# Shaping an antibody Fv against a halobacterial output domain

Our target was the Halobacterial output domain-containing protein.

Target sequence: MATLQAATTSTGAIVSDPQAVRELCESYCFGTLDWEVTDDGELTIWGFDDFEVYEARENGLPDYAGGIVTHEFLRELADHLEADEELDIQTAGFTKCRFPVLAKRYVVRDGEVLHTDLSSPEPIDE

Starting Fv, with heavy chain (HC) and light chain (LC) each numbered sequentially: VH: EVQLVQSGAEVKKPGSSVKVSCKASGGNFSGFAISWVRQAPGQGLEWMGVILPFFDITNYAQKFQGRVTITADESTSTAYMELSSLRSEDTAVYYCARNQHDSKYTFDFAYWGQGTLVTVSS VL: NFMLTQPHSVSESPGKTVTISCTRSSGSISRYRLQWYQQRPGSAPTTVIYDFINRPSGVPDRFSGSIDSSSNSASLTISGLKTEDEADYYCQSAQEADLIAVFGGGTKLTVL

In silico complex, binder last:
Amino acid sequence: MATLQAATTSTGAIVSDPQAVRELCESYCFGTLDWEVTDDGELTIWGFDDFEVYEARENGLPDYAGGIVTHEFLRELADHLEADEELDIQTAGFTKCRFPVLAKRYVVRDGEVLHTDLSSPEPIDE
Amino acid sequence: EVQLVQSGAEVKKPGSSVKVSCKASGGNFSGFAISWVRQAPGQGLEWMGVILPFFDITNYAQKFQGRVTITADESTSTAYMELSSLRSEDTAVYYCARNQHDSKYTFDFAYWGQGTLVTVSS
Amino acid sequence: NFMLTQPHSVSESPGKTVTISCTRSSGSISRYRLQWYQQRPGSAPTTVIYDFINRPSGVPDRFSGSIDSSSNSASLTISGLKTEDEADYYCQSAQEADLIAVFGGGTKLTVL
């Protein structure tokens, strides 16, 4: 695996059922990223890693054989945000020579998930 | 192969400072994390702090916040740990440790320096 | 922050099996990667298990790691004990996103 120096941060978003969201997050693995749902229901995600989500096995370890399930996690999460709340998740990654090779963003709001990354260029004349 | 070579043993008086060096060979220094871990005589391992040279970020265990400074010189592939306001209970072997080759995990300490004994006595 | 609790000492006879536990005080054990280190007197620690279950090259397969989410613990198991296994053993985990590492208190293994 090529070495990537990456970081992920999110805004905070209020979730409708904090315990349900904690259980949801606990059923997944986020690499070395961490997450928190406060007693007031604010979810944040952060750390020094790419944003790649895996299902958790019964023992809690990542199910790598099942592949990356980031979109599945986010779709489930979208149903748990309070009305008018938005979770904005941004990732930047660089080679060891500090060349940028990764930039992606997920926005979860209004029951949907929006995505932009470097691999999906759009024409500027639209 | 990765080697971490530390500076030699030091004897210090209470109230002074010590600066221990850790020269890394084998690999891309800036892409790794260097932690400092100490061990007082007959005691367990105690994590002191880390530097991530790529991000120019440090973090310290709360016990040492305000007394420890960890730095790195990428041009010489050398990390440094300076501990100030020394007391007799700071007598310990100080280790540097580095994460695994090509790992995104900061704290899987695959490589260790030989240790530096710092003795603090009147 | 969190603590990692290990038994102070364990002992067992050559050829037998010993298990050393490492219990996390808060947060799920499986969320935070955990290592095991062996330290002989006068020497720097060396890794025997990383990321809960993996052995570095050169570590005998009689060393194994496991986790038990119900007790919020990880374990190091050494089968076929040899006198050379007599050492101090430390578990270590980290909150990687916050750049914090924590060692357990250590376990002295005596091989009788």
């Amino acid at each position: 695996m090529a070495t990537l120096q990456a970081a992920t941060t999110s805004t905070g978003a209020i979730v409708s059922d904090p315990q349900a969201v904690r259980e949801l997050c606990e059923s997944y693995c986020f690499g070395t990223l961490d997450w928190e749902v406060t007693d007031d229901g604010e979810l944040t995600i952060w750390g020094f890693d790419d944003f790649e989500v895996y299902e958790a096995r019964e023992n809690g370890l990542p199910d790598y054989a099942g592949g990356i399930v980031t979109h599945e996690f986010l779709r489930e999460l979208a149903d748990h945000l309070e009305a008018d709340e938005e979770l904005d998740i941004q990732t930047a990654g660089f080679t060891k020579c500090r060349f940028p090779v990764l930039a992606k963003r997920y926005v979860v709001r209004d029951g949907e998930v929006l995505h932009t990354d470097l691999s999906s260029p759009e024409p500027i004349d639209e | 192969e990765v080697q971490l070579v530390q500076s030699g043993a030091e004897v210090k008086k209470p109230g002074s400072s010590v600066k221990v060096s850790c020269k890394a060979s084998g690999g891309n220094f800036s892409g790794f994390a260097i932690s400092w871990v100490r061990q007082a005589p007959g005691q367990g391992l105690e994590w002191m702090g880390v530097i991530l040279p790529f991000f120019d970020i440090t973090n310290y265990a709360q016990k040492f916040q305000g007394r420890v400074t960890i730095t790195a010189d990428e041009s010489t592939s050398t990390a440094y740990m300076e501990l100030s306001s020394l007391r007799s209970e700071d007598t310990a072997v100080y280790y540097c440790a580095r994460n695994q080759h090509d790992s995104k995990y900061t704290f899987d300490f695959a490589y260790w320096g030989q240790g530096t004994l710092v003795t603090v006595s009147s | 922050n969190f603590m990692l609790t290990q038994p102070h000492s364990v002992s067992e006879s050559p050829g037998k099996t010993v298990t050393i536990s490492c219990t996390r005080s808060s947060g799920s054990i499986s969320r935070y990667r955990l290592q095991w280190y062996q330290q002989r007197p006068g020497s720097a620690p060396t890794t025997v298990i990383y990321d809960f279950i993996n052995r570095p090259s050169g570590v005998p397969d009689r060393f194994s790691g496991s986790i038990d989410s119900s007790s919020n613990s990880a374990s190091l198991t050494i089968s076929g004990l040899k006198t050379e296994d007599e050492a101090d053993y430390y578990c270590q985990s980290a909150q990687e996103a916050d750049l914090i590492a924590v060692f357990g208190g250590g376990t002295k293994l005596t091989v009788l």

Every structure and every effect on binding here came from a prediction model, and none was measured in a laboratory.

## The loops facing target Asp34 and Phe94

The first candidate combined HC N28Y with LC R31L and A97Y, and by the prediction it probably impaired binding severely. HC Asn28 had rested against target Lys96, and LC Ala97 against target Asp34 and Trp46. LC Arg31, in CDR-L1, had formed a salt bridge with target Asp34, while touching Trp35 and hydrogen bonding to its backbone. A leucine side chain could supply neither polar interaction. But the variant could not be placed reliably, and any of the three mutations might have contributed.

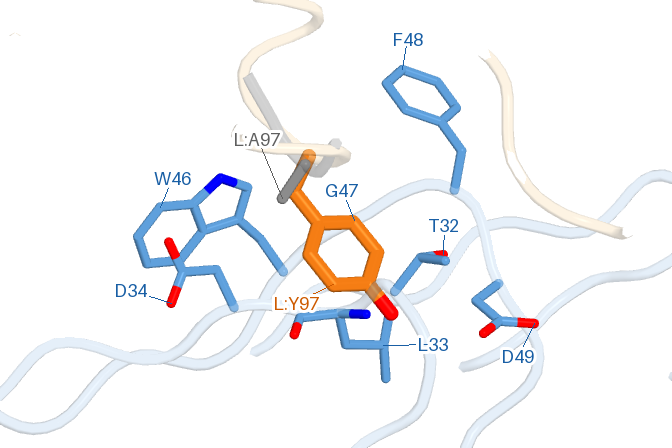
LC A97Y laid onto the earlier pose, with the old side chain gray, the new one orange, and target residues including Asp34, Trp46 and Phe48 blue. Here and below, any dashes link polar atoms that lie close in one sampled model; only those that persist from model to model count as bonds in the text.

With HC S30R, HC F54T and LC L99Y, the predicted interaction suffered badly. HC Phe54, in CDR-H2, had nestled among target Gln5, Phe94, Lys96 and Arg98. HC Ser30 had only grazed the last two, and LC Leu99 had leaned on target Phe48. No dependable complex emerged. Trading a broad aromatic ring for a small threonine was a plausible cause, though it was never tested alone.

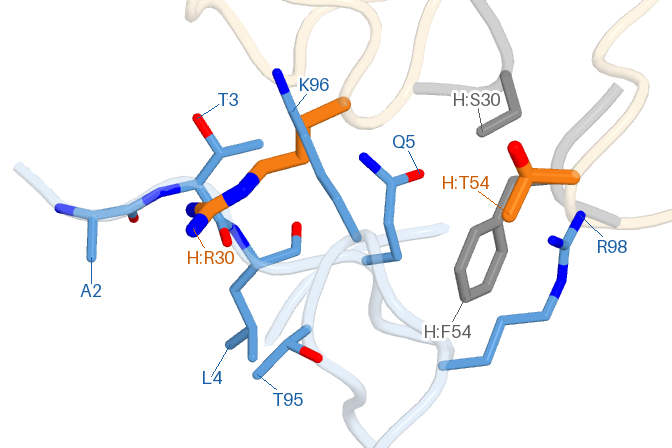
HC F54T and S30R laid onto the earlier pose, near target Gln5, Lys96 and Arg98.

Introduced alone into the starting design, LC R31Y was a large setback for predicted binding, so here we could point to one position. Tyrosine offered a ring and a hydroxyl, but no positive charge to pair with target Asp34. The binder's placement became uncertain, suggesting that arginine's charge and reach had helped anchor it.

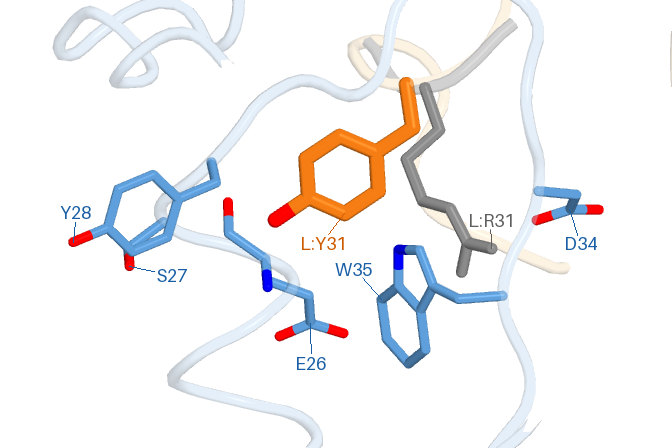
LC R31Y overlaid on the earlier pose, beside target Asp34 and Trp35.

Once HC S30G, LC R31F and LC E96R were made, the binder was expected to grip far more loosely than the starting design. HC Ser30 had made little contact, while LC Glu96 had lain against target Thr32. There was no trustworthy structure to inspect, but phenylalanine, like tyrosine, could not keep the salt bridge to target Asp34, and that loss may have been enough.

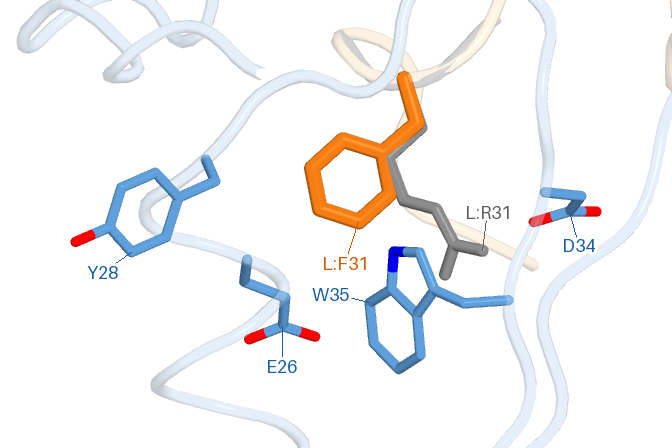
LC R31F overlaid on the earlier pose, with target Tyr28, Asp34 and Trp35.

## Around target Thr32 and Gly60

Next came LC E96S, in CDR-L3, and its likely effect was much stronger predicted binding. Where glutamate had pressed against target Thr32, serine only brushed Thr32 and Phe48. Removing a negative charge near an acidic target might have helped, but the contacts themselves did not explain the gain. This candidate became the best design so far.

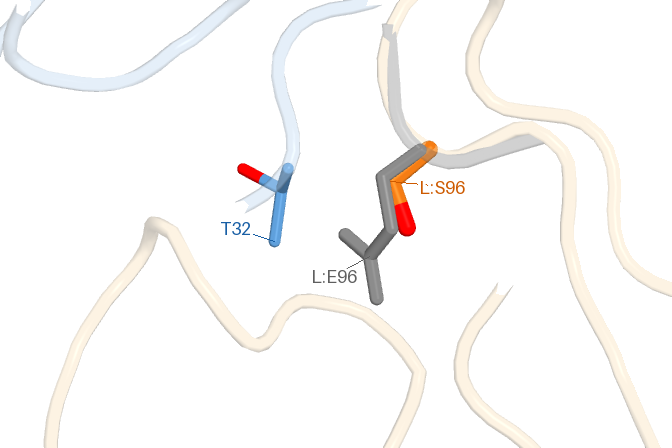
LC E96S next to target Thr32.

Under HC N28I, HC T58P and LC S30Q, computed binding was roughly preserved. Isoleucine met target Lys96 as asparagine had, and glutamine took over serine's contact with target Gly60. HC position 58 had no lasting contact either way. These sites appeared tolerant, but the mutations were not carried forward.

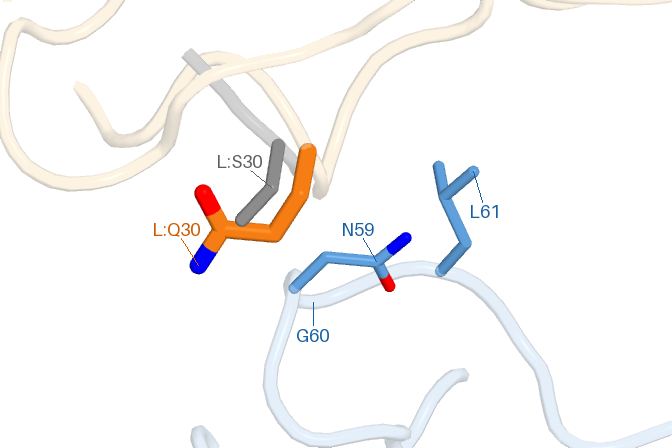
LC S30Q beside target Asn59, Gly60 and Leu61.

## The HC loops along target Gln5 and Phe48

HC G31D, H101S and Y105A together probably made little difference to binding, according to the model. HC Asp31 kept glycine's backbone hydrogen bond to target Gln5 and added contact with Thr3. In CDR-H3, Ser101 lost histidine's faint touch on target Thr3, while position 105 had no steady partner before or after. Little was gained or lost, and the best design so far stayed unchanged.

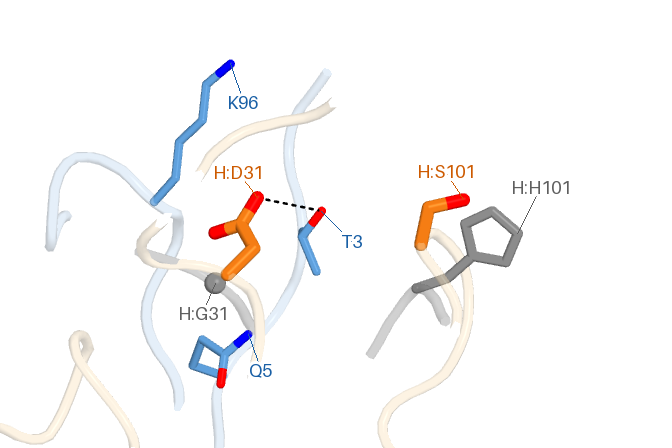
HC G31D and H101S with target Thr3, Gln5 and Lys96.

For the candidate carrying HC F55Y with LC R31L and D98S, the modelled interaction suffered heavily, leaving no reliable arrangement. HC Phe55 had covered target Gln5, Ala6 and Phe48, where an added hydroxyl might have fitted poorly. LC Asp98 had hydrogen bonded to target Trp46 while sitting near the like charge of Asp34. Any relief from removing that charge was apparently outweighed, perhaps by losing LC Arg31 again.

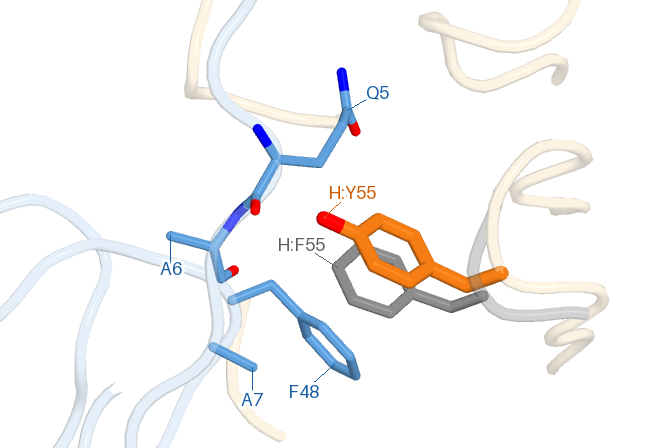
HC F55Y laid onto the earlier pose, near target Gln5, Ala6 and Phe48.

Introduced together, HC F32Y, HC S103N and LC S96E were an improvement for predicted binding, giving a new best design so far. HC Tyr32, like the phenylalanine before it, made no steady contact. HC Asn103 skimmed target Leu4 and Gln5, where serine had sat against Gln5, and the restored LC Glu96 returned to target Thr32.

Elsewhere, backbone hydrogen bonds appeared from HC Asp102 to target Gln5 and from LC Ala97 to target Trp46. HC Gly31 lost its bond to target Gln5, and LC Ser30 left target Gly60. That rearrangement may have supplied the gain, but no single mutation could take the credit. Serine at LC position 96 was evidently dispensable in this combination.

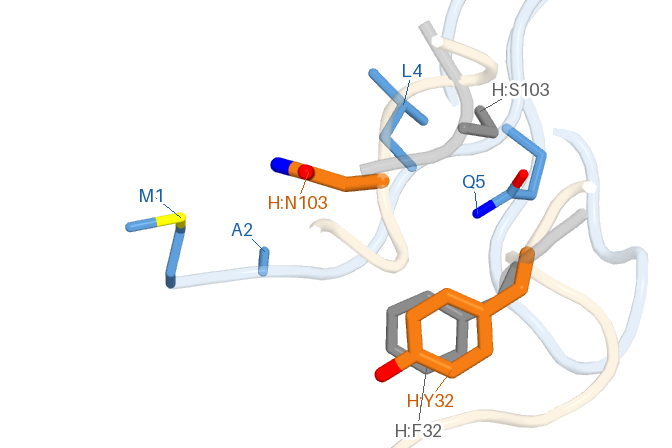
HC S103N and F32Y near target Leu4 and Gln5, with the old binder laid onto the new pose.

Once HC F55M, I57M and D102N were made, the expected grip was far looser than that of the best design so far. HC Phe55 and Ile57 had both contacted target Phe48, and flexible methionines may have matched its ring less well. HC Asp102 had bonded to target Gln5 through the backbone, which asparagine could in principle have done too. Without a credible complex, the cause stayed open.

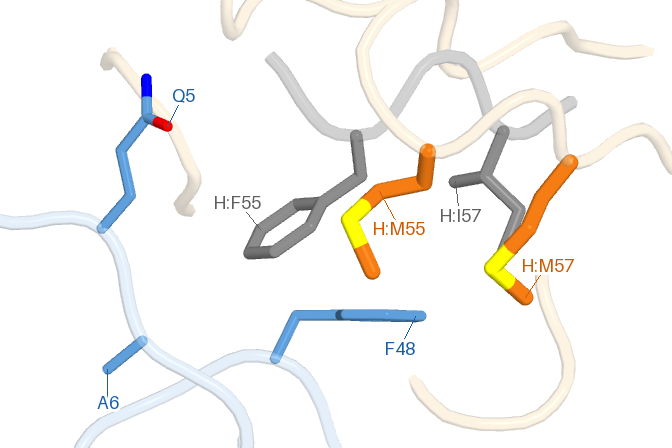
HC F55M and I57M with target Gln5, Ala6 and Phe48.

The likely effect of HC L52F, K104D and T106H was much weaker binding in the model. HC Lys104 had formed a salt bridge with target Asp49, so aspartate would have set two negative charges together. HC Leu52 had lain against target Phe48 and HC Thr106 had just reached Thr32, and larger rings might have crowded either spot. The charge reversal was the clearest suspect, although the variant's position was unresolved.

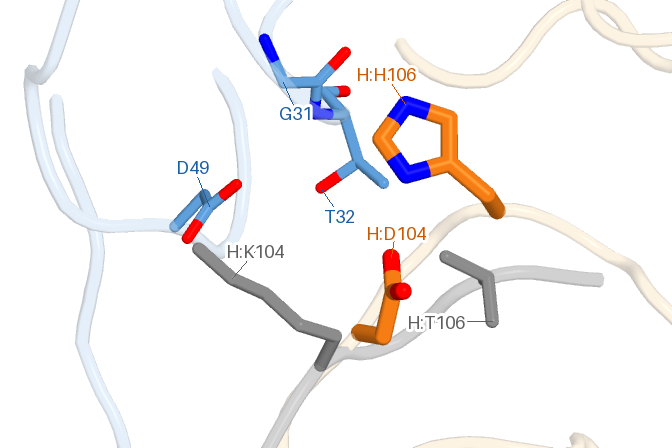
HC K104D and T106H overlaid on the earlier pose, near target Thr32 and Asp49.

Under HC G31H alone, in CDR-H1, predicted binding was greatly impaired. Glycine had scarcely reached target Gln5, whereas histidine lay against target Lys96 and hydrogen bonded to its backbone. HC Asn103 also settled onto target Gln5, but HC Asn28 lost its contact with Lys96. The contacts did not account for so large a drop. Since aspartate had been tolerated here in an earlier combination, histidine's bulk may have been the difficulty.

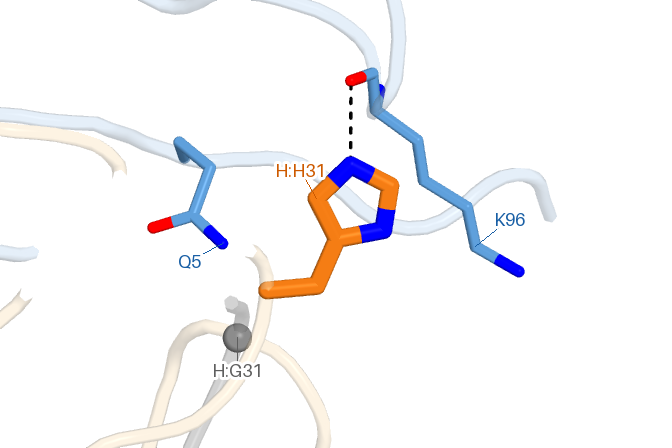
HC G31H with target Gln5 and Lys96.

## CDR-H3 and the patch around target Asp34

HC P53Y, HC D102H and LC R31V probably impaired binding sharply, the prediction indicated, and gave no convincing complex. HC Pro53 had only grazed target Arg98, but may have shaped CDR-H2, and HC Asp102 had held the backbone bond to target Gln5. Valine was too short and nonpolar to replace LC Arg31 at target Asp34 and Trp35, a suspect consistent with every other replacement there.

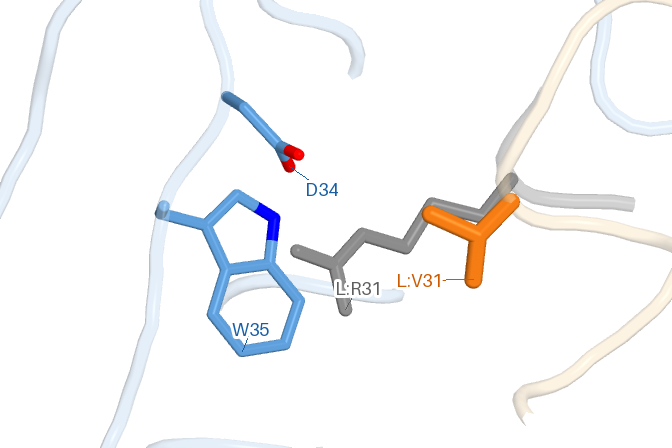
LC R31V laid onto the earlier pose, beside target Asp34 and Trp35.

With HC D102E and LC D98I, the predicted interaction benefited, and both mutations were kept. LC Ile98 gave up aspartate's hydrogen bond to target Trp46 but stayed against that residue, and the like charge beside target Asp34 was gone. At HC position 102, the backbone hydrogen bond moved from target Gln5 to Thr3. HC Asn103 gained a bond to the backbone of target Thr3 and closer contact with Leu4 and Gln5. Reduced repulsion, a better seated CDR-H3, or both could have explained the result.

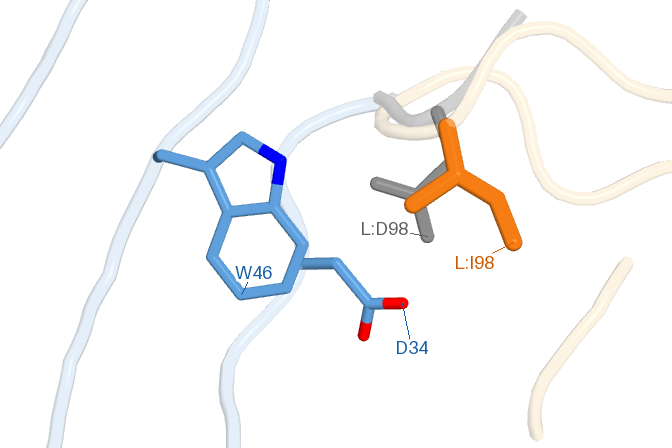
LC D98I beside target Asp34 and Trp46.

## The interface as a whole

That candidate was the best overall, with predicted binding far better than at the start. It carried HC F32Y, D102E and S103N together with LC D98I, while LC position 96 had returned to glutamate.

Final design: VH: EVQLVQSGAEVKKPGSSVKVSCKASGGNFSGYAISWVRQAPGQGLEWMGVILPFFDITNYAQKFQGRVTITADESTSTAYMELSSLRSEDTAVYYCARNQHENKYTFDFAYWGQGTLVTVSS VL: NFMLTQPHSVSESPGKTVTISCTRSSGSISRYRLQWYQQRPGSAPTTVIYDFINRPSGVPDRFSGSIDSSSNSASLTISGLKTEDEADYYCQSAQEAILIAVFGGGTKLTVL

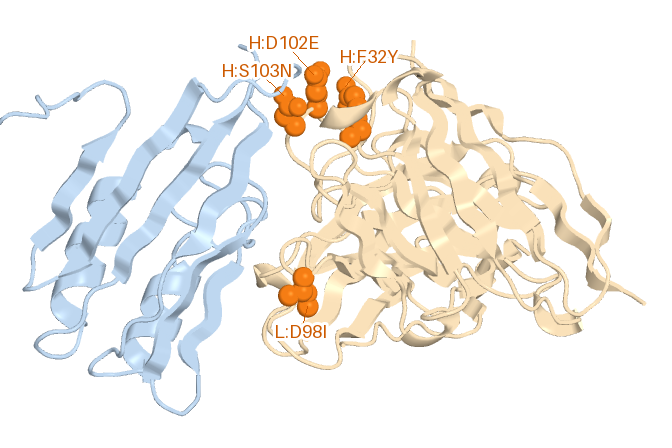
The whole final complex, with the target pale blue, the binder pale orange, and side chains that differ from the start as orange spheres.

So what did this target want from a binder? The predictions favored positive side chains opposite its aspartates: most clearly LC Arg31 at Asp34, and probably HC Lys104 at Asp49. LC Tyr32 added a hydrogen bond to target Asp34, and HC framework Glu74 paired with target Arg98.

They also favored hydrophobic cover, with HC Leu52, Phe55 and Ile57 and LC Leu99 around target Phe48, and an aromatic HC Phe54 against target Phe94. In combination, they preferred a nonpolar LC Ile98 on target Trp46 and polar HC Glu102 and Asn103 along target Thr3 to Gln5.

The clearest things to avoid were replacing LC Arg31 and putting histidine at HC position 31. Shrinking HC Phe54, altering the cluster around target Phe48 and reversing the charge of HC Lys104 also looked unfavorable, though each was modelled only alongside other mutations.